Researcher: The target is the J domain of the co-chaperone DjlA from Aliivibrio fischeri.

Target sequence: DAYNLLGISEDADPKTIKRAHRKLMNEHHPDKLVAKGLPPEMMNMAKEKAQEIQAAYDLIKKEKGIK

Starting nanobody: QVQLQESGGGTVQPGGSLKLSCSAAPEPGWKVVIMGWFRQAPGQEREFVAGIFMKFPTTYYADSVKGRFTISRDNAMNAVYLQMNSVKAEDTAVYYCAAVYIDTSSPSGRSYNYWGQGTQVTVSS

Modelled complex:
């Protein structure tokens, strides 16, 4: 589920949720993974994962009423 | 710099199995994000075989190997494995480990992609 994807408890406070999202995006965003010679397949993996991370965060924000 | 050490290549009969290993030794402050396997047969371009995120259980496979090959990892060892089952003649190739690293000590977060030296897999009767 979305909380497991972000690596946080369902009881996490908004600050923890935002921090987890920021950390994961900094590590997995295609813009951060633009390496010289990165194979297209690995770039596509990164893009797909970043979309999943963002979607999980958006869902948690909606569920928790976070702006 | 980071070194990738591949092993496990060899000759295997059609329908047989073989397990490849690759380990990474990142420098302090670097984190391996994605590891994977590519292969190159004589006269062909290098093609993707399988990939895995080190932080997530998510795996990816080329259509040609789905159901026959399994990628797995050991985060404590910074290692990735490729279990090759039901091998076919078309699986004959040099298999390369690849890893994407990110510098976690810098706000700009540079990344690099490194290749191993390759290990030969030969499927032969």

All structures and outcomes here are computed predictions, with nothing measured.

What does Ser106Thr in CDR3 do?

Modeller: Predicted binding is essentially unchanged. Neither serine nor threonine keeps up a contact with the target, so the added methyl group has nothing to rest against. The starting nanobody remains the reference, the design that new candidates are built on and compared with.

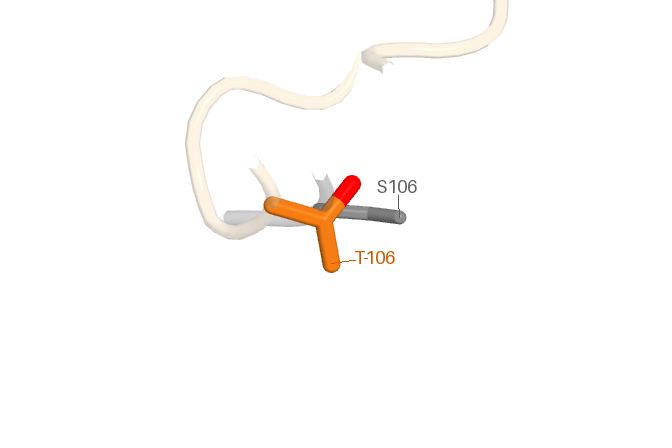
Ser106Thr, with the old side chain gray and the new one orange; target residues, blue in close-ups, are too distant to appear here. Throughout, dashed lines are the polar contacts of just the one model drawn; only those that persist from model to model count as bonds in the text.

Researcher: What about Val100Leu/Ser111Ala/Asn113Phe, all in CDR3?

Modeller: This is a better predicted binder and becomes the reference. Leu100 keeps valine's contact with target Leu38 and also reaches Leu33. Ala111 gives up a hydrogen bond to the target's Lys32 backbone but stays against Leu33. Phe113 extends asparagine's contacts with target Leu38 and Pro39 to Gly37 and Met42, while binder Val33 loses touch with target His28. More nonpolar surface plausibly suits this leucine-bearing target loop, though the gain belongs to the mutations as a set.

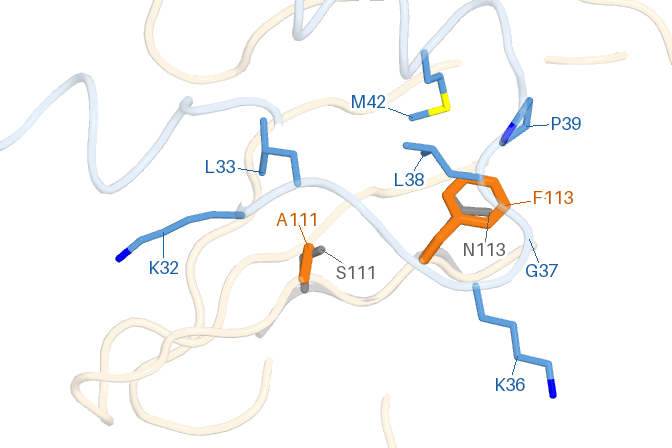
Asn113Phe and Ser111Ala beside target Lys32, Leu33, Gly37, Leu38, Pro39 and Met42.

Researcher: How does Phe53Leu/Arg110Pro/Phe113Val compare?

Modeller: It underperforms in silico, so the reference stands. In CDR2, Leu53 retains target Met45 and Lys49 but loses His28. In CDR3, Val113 no longer reaches target Gly37 or Met42, and Pro110 loses arginine's glancing touch on Lys32. Binder Phe56 also slips off target Ile53. Thinner packing or a loop constrained by proline could be responsible, and this candidate cannot separate the two.

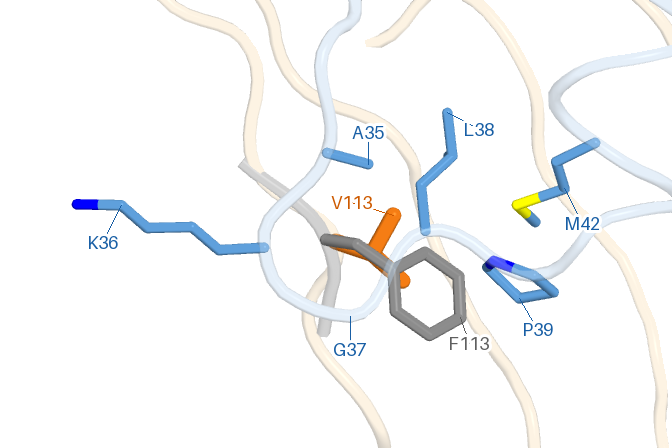
Phe113Val with target Gly37, Leu38, Pro39 and Met42.

Researcher: And Ile34Thr/Phe56Pro/Tyr112Met, one mutation in each CDR?

Modeller: That is a large predicted loss, and none is kept. Binder Phe56 nestles among target Leu5, Leu24, His28, Lys49 and Ile53, whereas proline only grazes Lys49. Thr34 holds target Met42 but loses isoleucine's contacts with Met45 and Ala46. Position 112 skims target Ala35 either way. The likely cost is lost hydrophobic packing at binder positions 56 and 34, in unknown proportions.

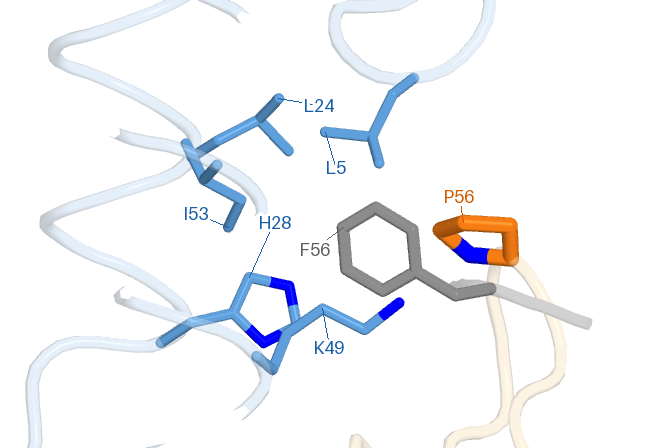
Phe56Pro among target Leu5, Leu24, His28, Lys49 and Ile53.

Researcher: What happens with Pro57Gly in CDR2?

Modeller: It is predicted to bind more tightly, and Gly57 joins the reference. The contacts do not readily explain this, since neither residue has a lasting target partner. Binder Lys55 moves away from the like charge of target Lys23 but also loses its salt bridge to Glu27, and binder Tyr60 loses its hydrogen bond to target Glu48. Glycine might let the loop carrying Phe56 settle more comfortably, but that is conjecture.

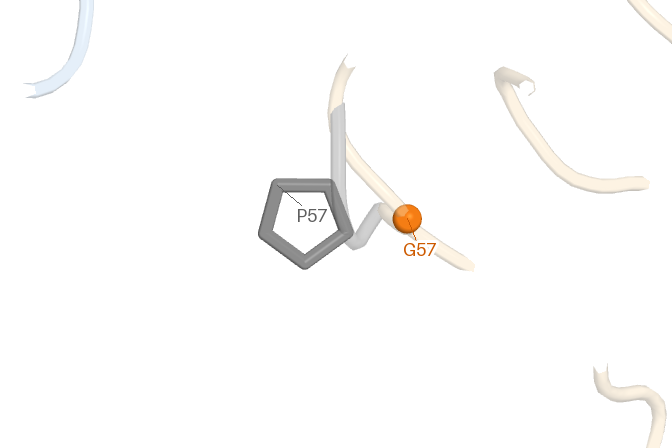
Pro57Gly, with no target residue near enough to show.

Researcher: What does Ile102Lys do in CDR3?

Modeller: It is predicted to stabilize the complex and is carried into the reference. Isoleucine lies against target Glu27, while lysine lies along Lys32 and Leu33. The hydrogen bond from binder Tyr60 to target Glu48 also returns. No salt bridge appears for the new lysine, so the benefit may come from its long hydrocarbon stem covering the target loop while the charged tip stays solvated.

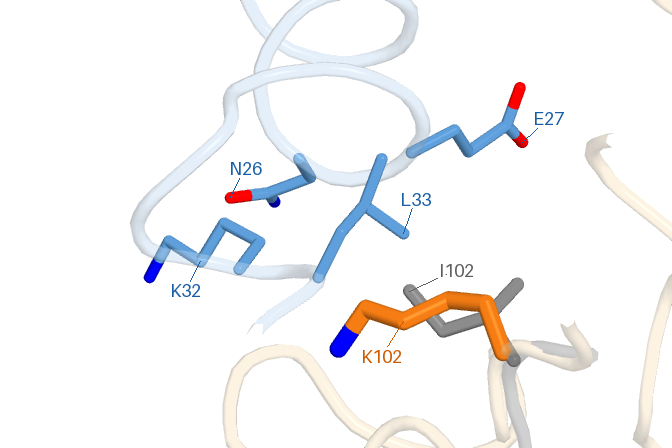
Ile102Lys near target Asn26, Glu27, Lys32 and Leu33.

Researcher: How does Val33Tyr/Phe56Leu/Ala111Leu fare?

Modeller: It is a far poorer predicted binder and is set aside. In CDR1, Tyr33 trades target Leu33 for packing and a hydrogen bond with His28, while Leu111 adds target Lys32. Leu56 keeps target His28 and Lys49 but loses Leu5, Leu24 and Ile53, and binder Lys31 loses its salt bridge to target Glu27. Leucine seems too small for the Phe56 pocket, although the bulkier residues at 33 and 111 may also contribute.

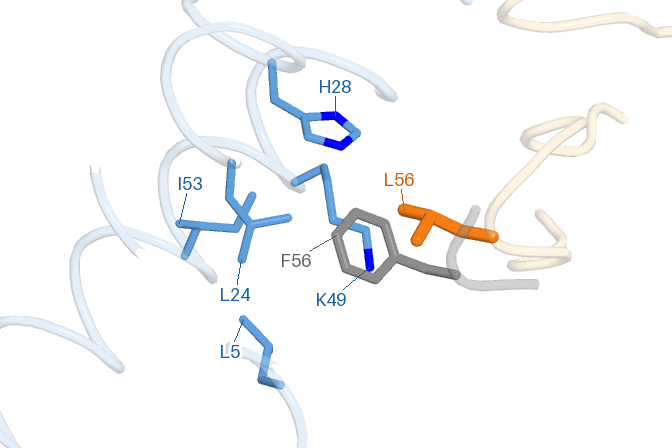
Phe56Leu with target Leu5, Leu24, His28, Lys49 and Ile53.

Researcher: And Tyr112His in CDR3?

Modeller: The prediction hardly moves, and the reference keeps tyrosine. Either ring merely brushes target Ala35, suggesting that this position supplies little of the interface. Binder Tyr60 loses its hydrogen bond to target Glu48 at no evident cost.

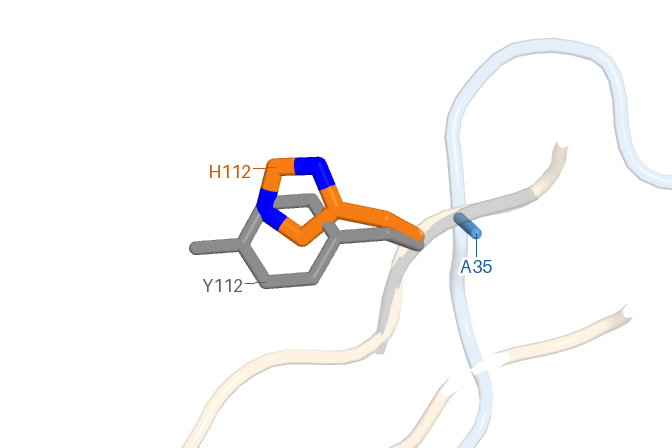
Tyr112His next to target Ala35.

Researcher: What does Phe113Val do on its own?

Modeller: It performs about equally in silico, so Phe113 stays. Valine loses target Gly37 and Met42 but still covers Leu38 and Pro39, and binder Pro107 gains a backbone hydrogen bond to target Lys32. The ring appears dispensable here. That casts suspicion on the other mutations in Phe53Leu/Arg110Pro/Phe113Val, or on the combination, though the reference has since changed.

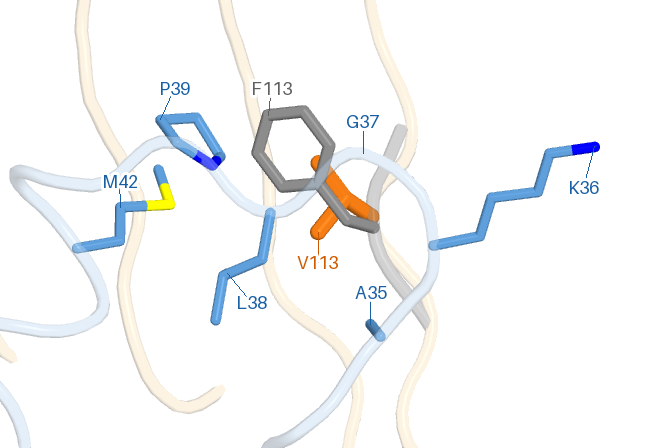
Phe113Val alongside target Ala35 through Pro39 and Met42.

Researcher: And Phe113Leu at the same site?

Modeller: There is no clear predicted gain or loss, and the reference is unchanged. Leucine touches target Pro39 and Met42 while giving up Gly37 and Leu38, and binder framework residue Phe38 picks up target Met42. This patch seems to accept nonpolar side chains of several shapes, each covering a different part.

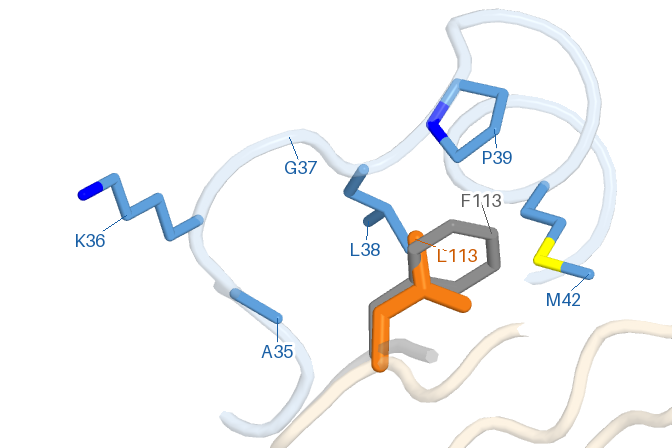
Phe113Leu facing target Gly37, Leu38, Pro39 and Met42.

Researcher: What comes of Ala111Arg in CDR3?

Modeller: It is predicted to destabilize the complex severely, so alanine stays. Arginine keeps the contact with target Leu33, adds Lys32, and hydrogen bonds to the backbones of Asn26 and Lys32. Meanwhile binder Val33 loses target Leu33, and binder Tyr60 loses its bond to target Glu48. Fitting a long, charged side chain beside a target lysine may cost more than the new bonds repay. Added contacts alone do not establish a better fit.

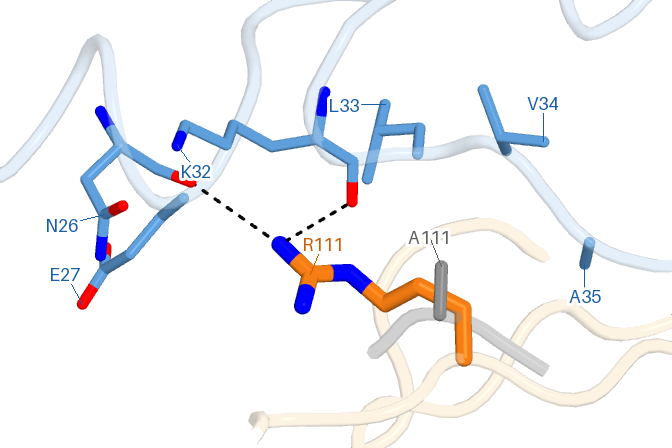
Ala111Arg with target Asn26, Glu27, Lys32 and Leu33.

Researcher: What if Leu100Val restores the starting residue there?

Modeller: Predicted binding is comparable, and Leu100 remains in the reference. Valine holds target Leu33 without reaching Leu38, while binder Phe38 gains target Met42. Either aliphatic residue seems adequate, so the earlier CDR3 gain cannot be assigned to leucine alone.

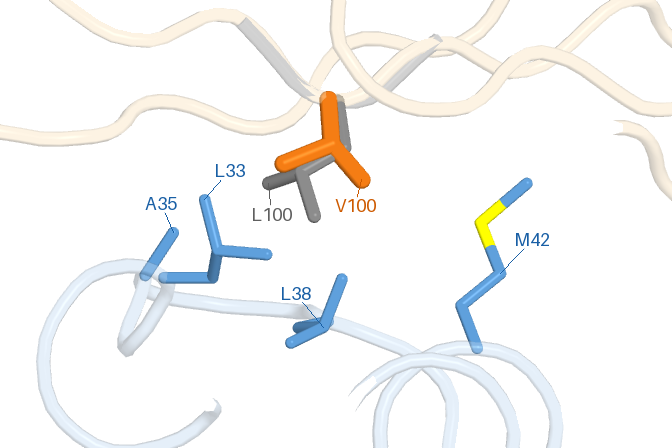
Leu100Val near target Leu33, Ala35, Leu38 and Met42.

Researcher: How about Phe56Met in CDR2?

Modeller: This candidate is predicted to bind much more weakly and is dropped. Methionine still meets target Leu5, Leu24, His28 and Lys49 but misses Ile53. Nearby, the salt bridge to target Glu27 passes from binder Lys31 to Lys55, which leaves target Leu24. As a lone mutation, this isolates the importance of position 56. A broad, rigid ring probably fills the pocket in a way a flexible chain cannot, which also fits the losses in the proline and leucine candidates.

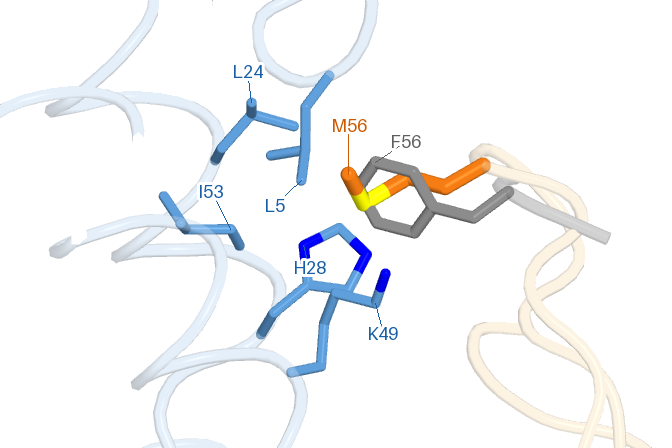
Phe56Met surrounded by target Leu5, Leu24, His28, Lys49 and Ile53.

Researcher: What is the result for Val33Gln/Phe53Asn/Pro107Ser?

Modeller: It underperforms by a wide margin in silico, leaving the reference in place. Gln33 moves from target Leu33 to Glu27 and His28, and both Gln33 and Asn53 hydrogen bond to that histidine. The packing of Phe53 against target His28, Met45 and Lys49 disappears, as does the light touch of Pro107 on target Asn26 and Lys32. Binder Phe56 also loses target Ile53, and binder Lys31 its salt bridge. Polar bonds seem a poor exchange for nonpolar cover here, though no single mutation can be blamed.

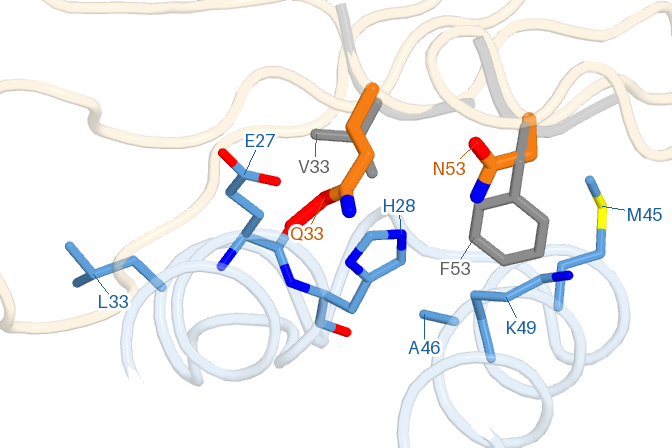
Phe53Asn and Val33Gln with target Glu27, His28, Leu33, Met45 and Lys49.

Researcher: And Lys55Trp in CDR2?

Modeller: It comes out roughly level in the prediction, and lysine is retained. Both side chains lean on target Leu24, and the large indole finds no further partner. Neither positive charge nor aromatic bulk appears decisive at this position.

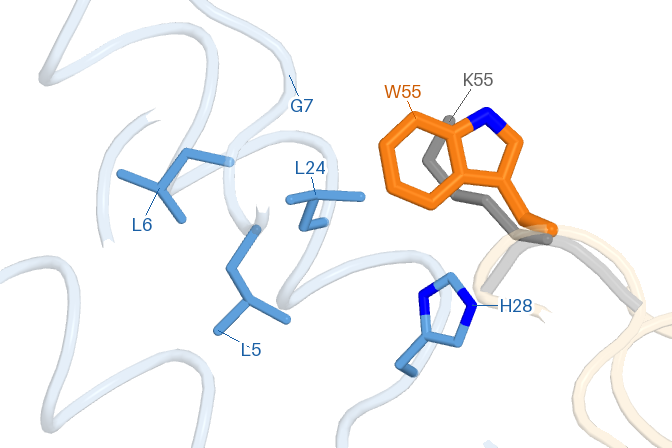
Lys55Trp beside target Leu5, Leu24 and His28.

Researcher: What about Val33Leu/Gly51Ile/Lys102Gln?

Modeller: The predicted loss is large, and the mutations are discarded. In the reference, binder Val33 and Lys102 both meet target Leu33, Lys102 also meets target Lys32, and Gly51 in CDR2 just reaches target Met45. The candidate cannot be placed reliably on the target, so its contacts offer no explanation. Isoleucine might crowd the space that glycine leaves open, but that remains a guess.

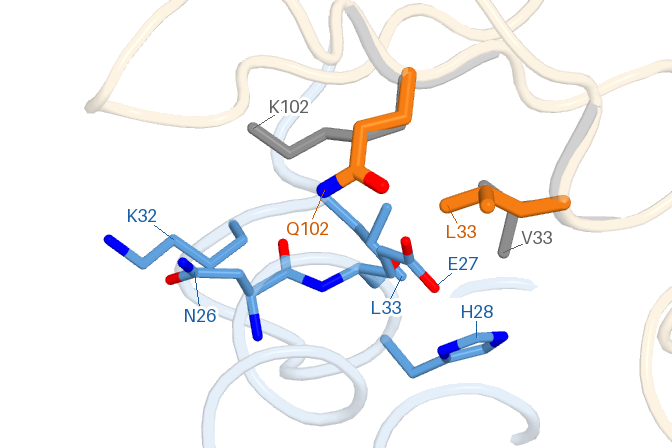
Lys102Gln and Val33Leu, overlaid on the reference pose, with target Asn26, Glu27, His28, Lys32 and Leu33.

Researcher: What does Met35Gly do in CDR1?

Modeller: Predicted binding holds about steady, and the reference keeps methionine. The position has only marginal contact with target Met42 before and after, so removing the side chain apparently takes little from the interface. That does not tell us whether the nanobody would fold as well.

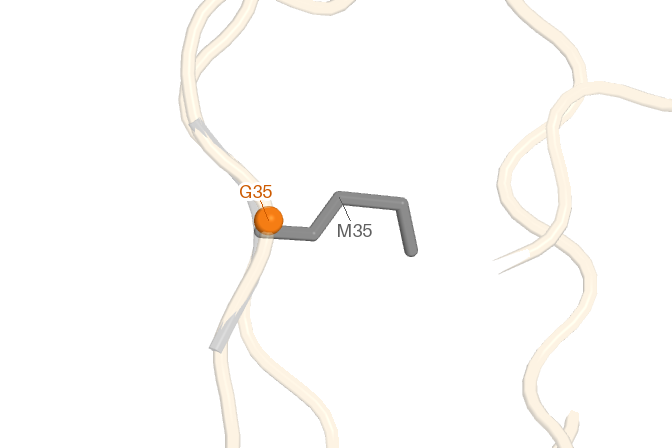
Met35Gly, with no target residue within drawing distance.

Researcher: How does Pro107Leu in CDR3 compare?

Modeller: It is neutral in silico and is not adopted. Leucine skirts target Asn26 and Lys32 just as proline does, which suggests a peripheral position where a larger nonpolar group buries little extra surface.

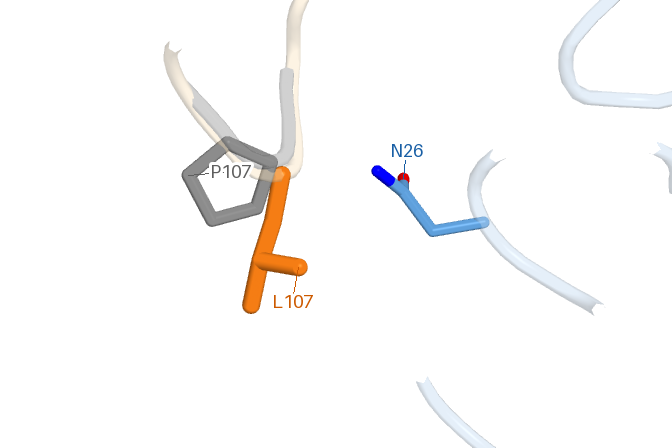
Pro107Leu next to target Asn26.

Researcher: And Phe53Leu/Tyr60His/Pro107Leu together?

Modeller: They are predicted to bind about as tightly as the reference, which stays. Leu53 keeps target Lys49 but loses His28 and Met45. His60 reproduces tyrosine's packing against target Met45 and its hydrogen bond to Glu48, and Leu107 settles onto target Asn26. Binder Ile34, Phe38 and Lys55 gain target Ala46, Met42 and His28, respectively, perhaps compensating for the missing ring. Leucine is therefore tolerated at binder position 53, at least in this company.

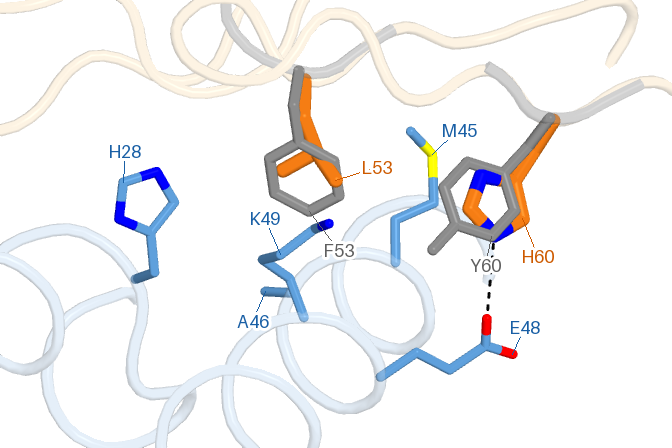
Phe53Leu and Tyr60His with target His28, Met45, Ala46, Glu48 and Lys49.

Researcher: Which design is best overall?

Modeller: The reference carrying Pro57Gly/Val100Leu/Ile102Lys/Ser111Ala/Asn113Phe. It is a far better predicted binder than the starting nanobody, and its interface is modelled with confidence.

Final sequence: QVQLQESGGGTVQPGGSLKLSCSAAPEPGWKVVIMGWFRQAPGQEREFVAGIFMKFGTTYYADSVKGRFTISRDNAMNAVYLQMNSVKAEDTAVYYCAALYKDTSSPSGRAYFYWGQGTQVTVSS

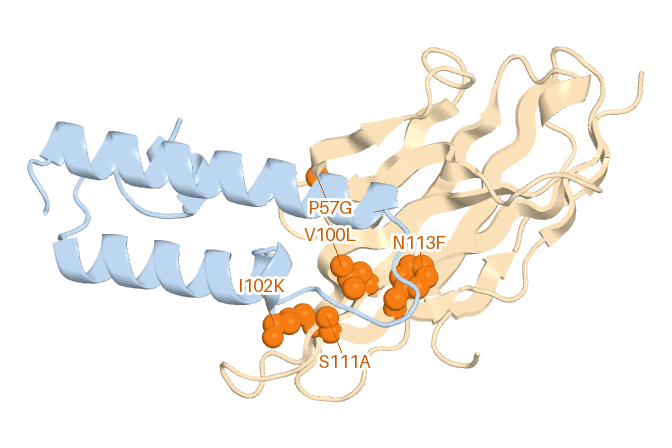
The whole final complex, with the target pale blue, the binder pale orange and side chains that differ from the start as orange spheres.

Researcher: What does this target want from a binder?

Modeller: Most clearly, the predictions favor phenylalanine at binder position 56, in the pocket formed by target Leu5, Leu24, His28, Lys49 and Ile53. Every candidate replacing it fares much worse, even with hydrophobic methionine as the only change. Glycine is favored over proline next door at 57. Nonpolar residues at binder 34 and 53 appear to suit the target helix bearing Met42, Met45 and Lys49, though that evidence comes from combined mutations. Tyrosine or histidine at binder 60 can pair with target Glu48.

Against the target loop from Leu33 to Pro39, the predictions favor a largely nonpolar CDR3 face: leucine or valine at 100, a small alanine at 111, and phenylalanine, leucine or valine at 113. Lysine is preferred to isoleucine at 102. Binder positions 35, 55, 106, 107 and 112 each accept a substitution with little predicted effect.

The predictions argue against removing the ring at binder 56, putting arginine at 111, or making 33 and 53 polar together. Several candidates gain hydrogen bonds and still show large predicted losses, so close nonpolar fit looks like the better guide on this surface.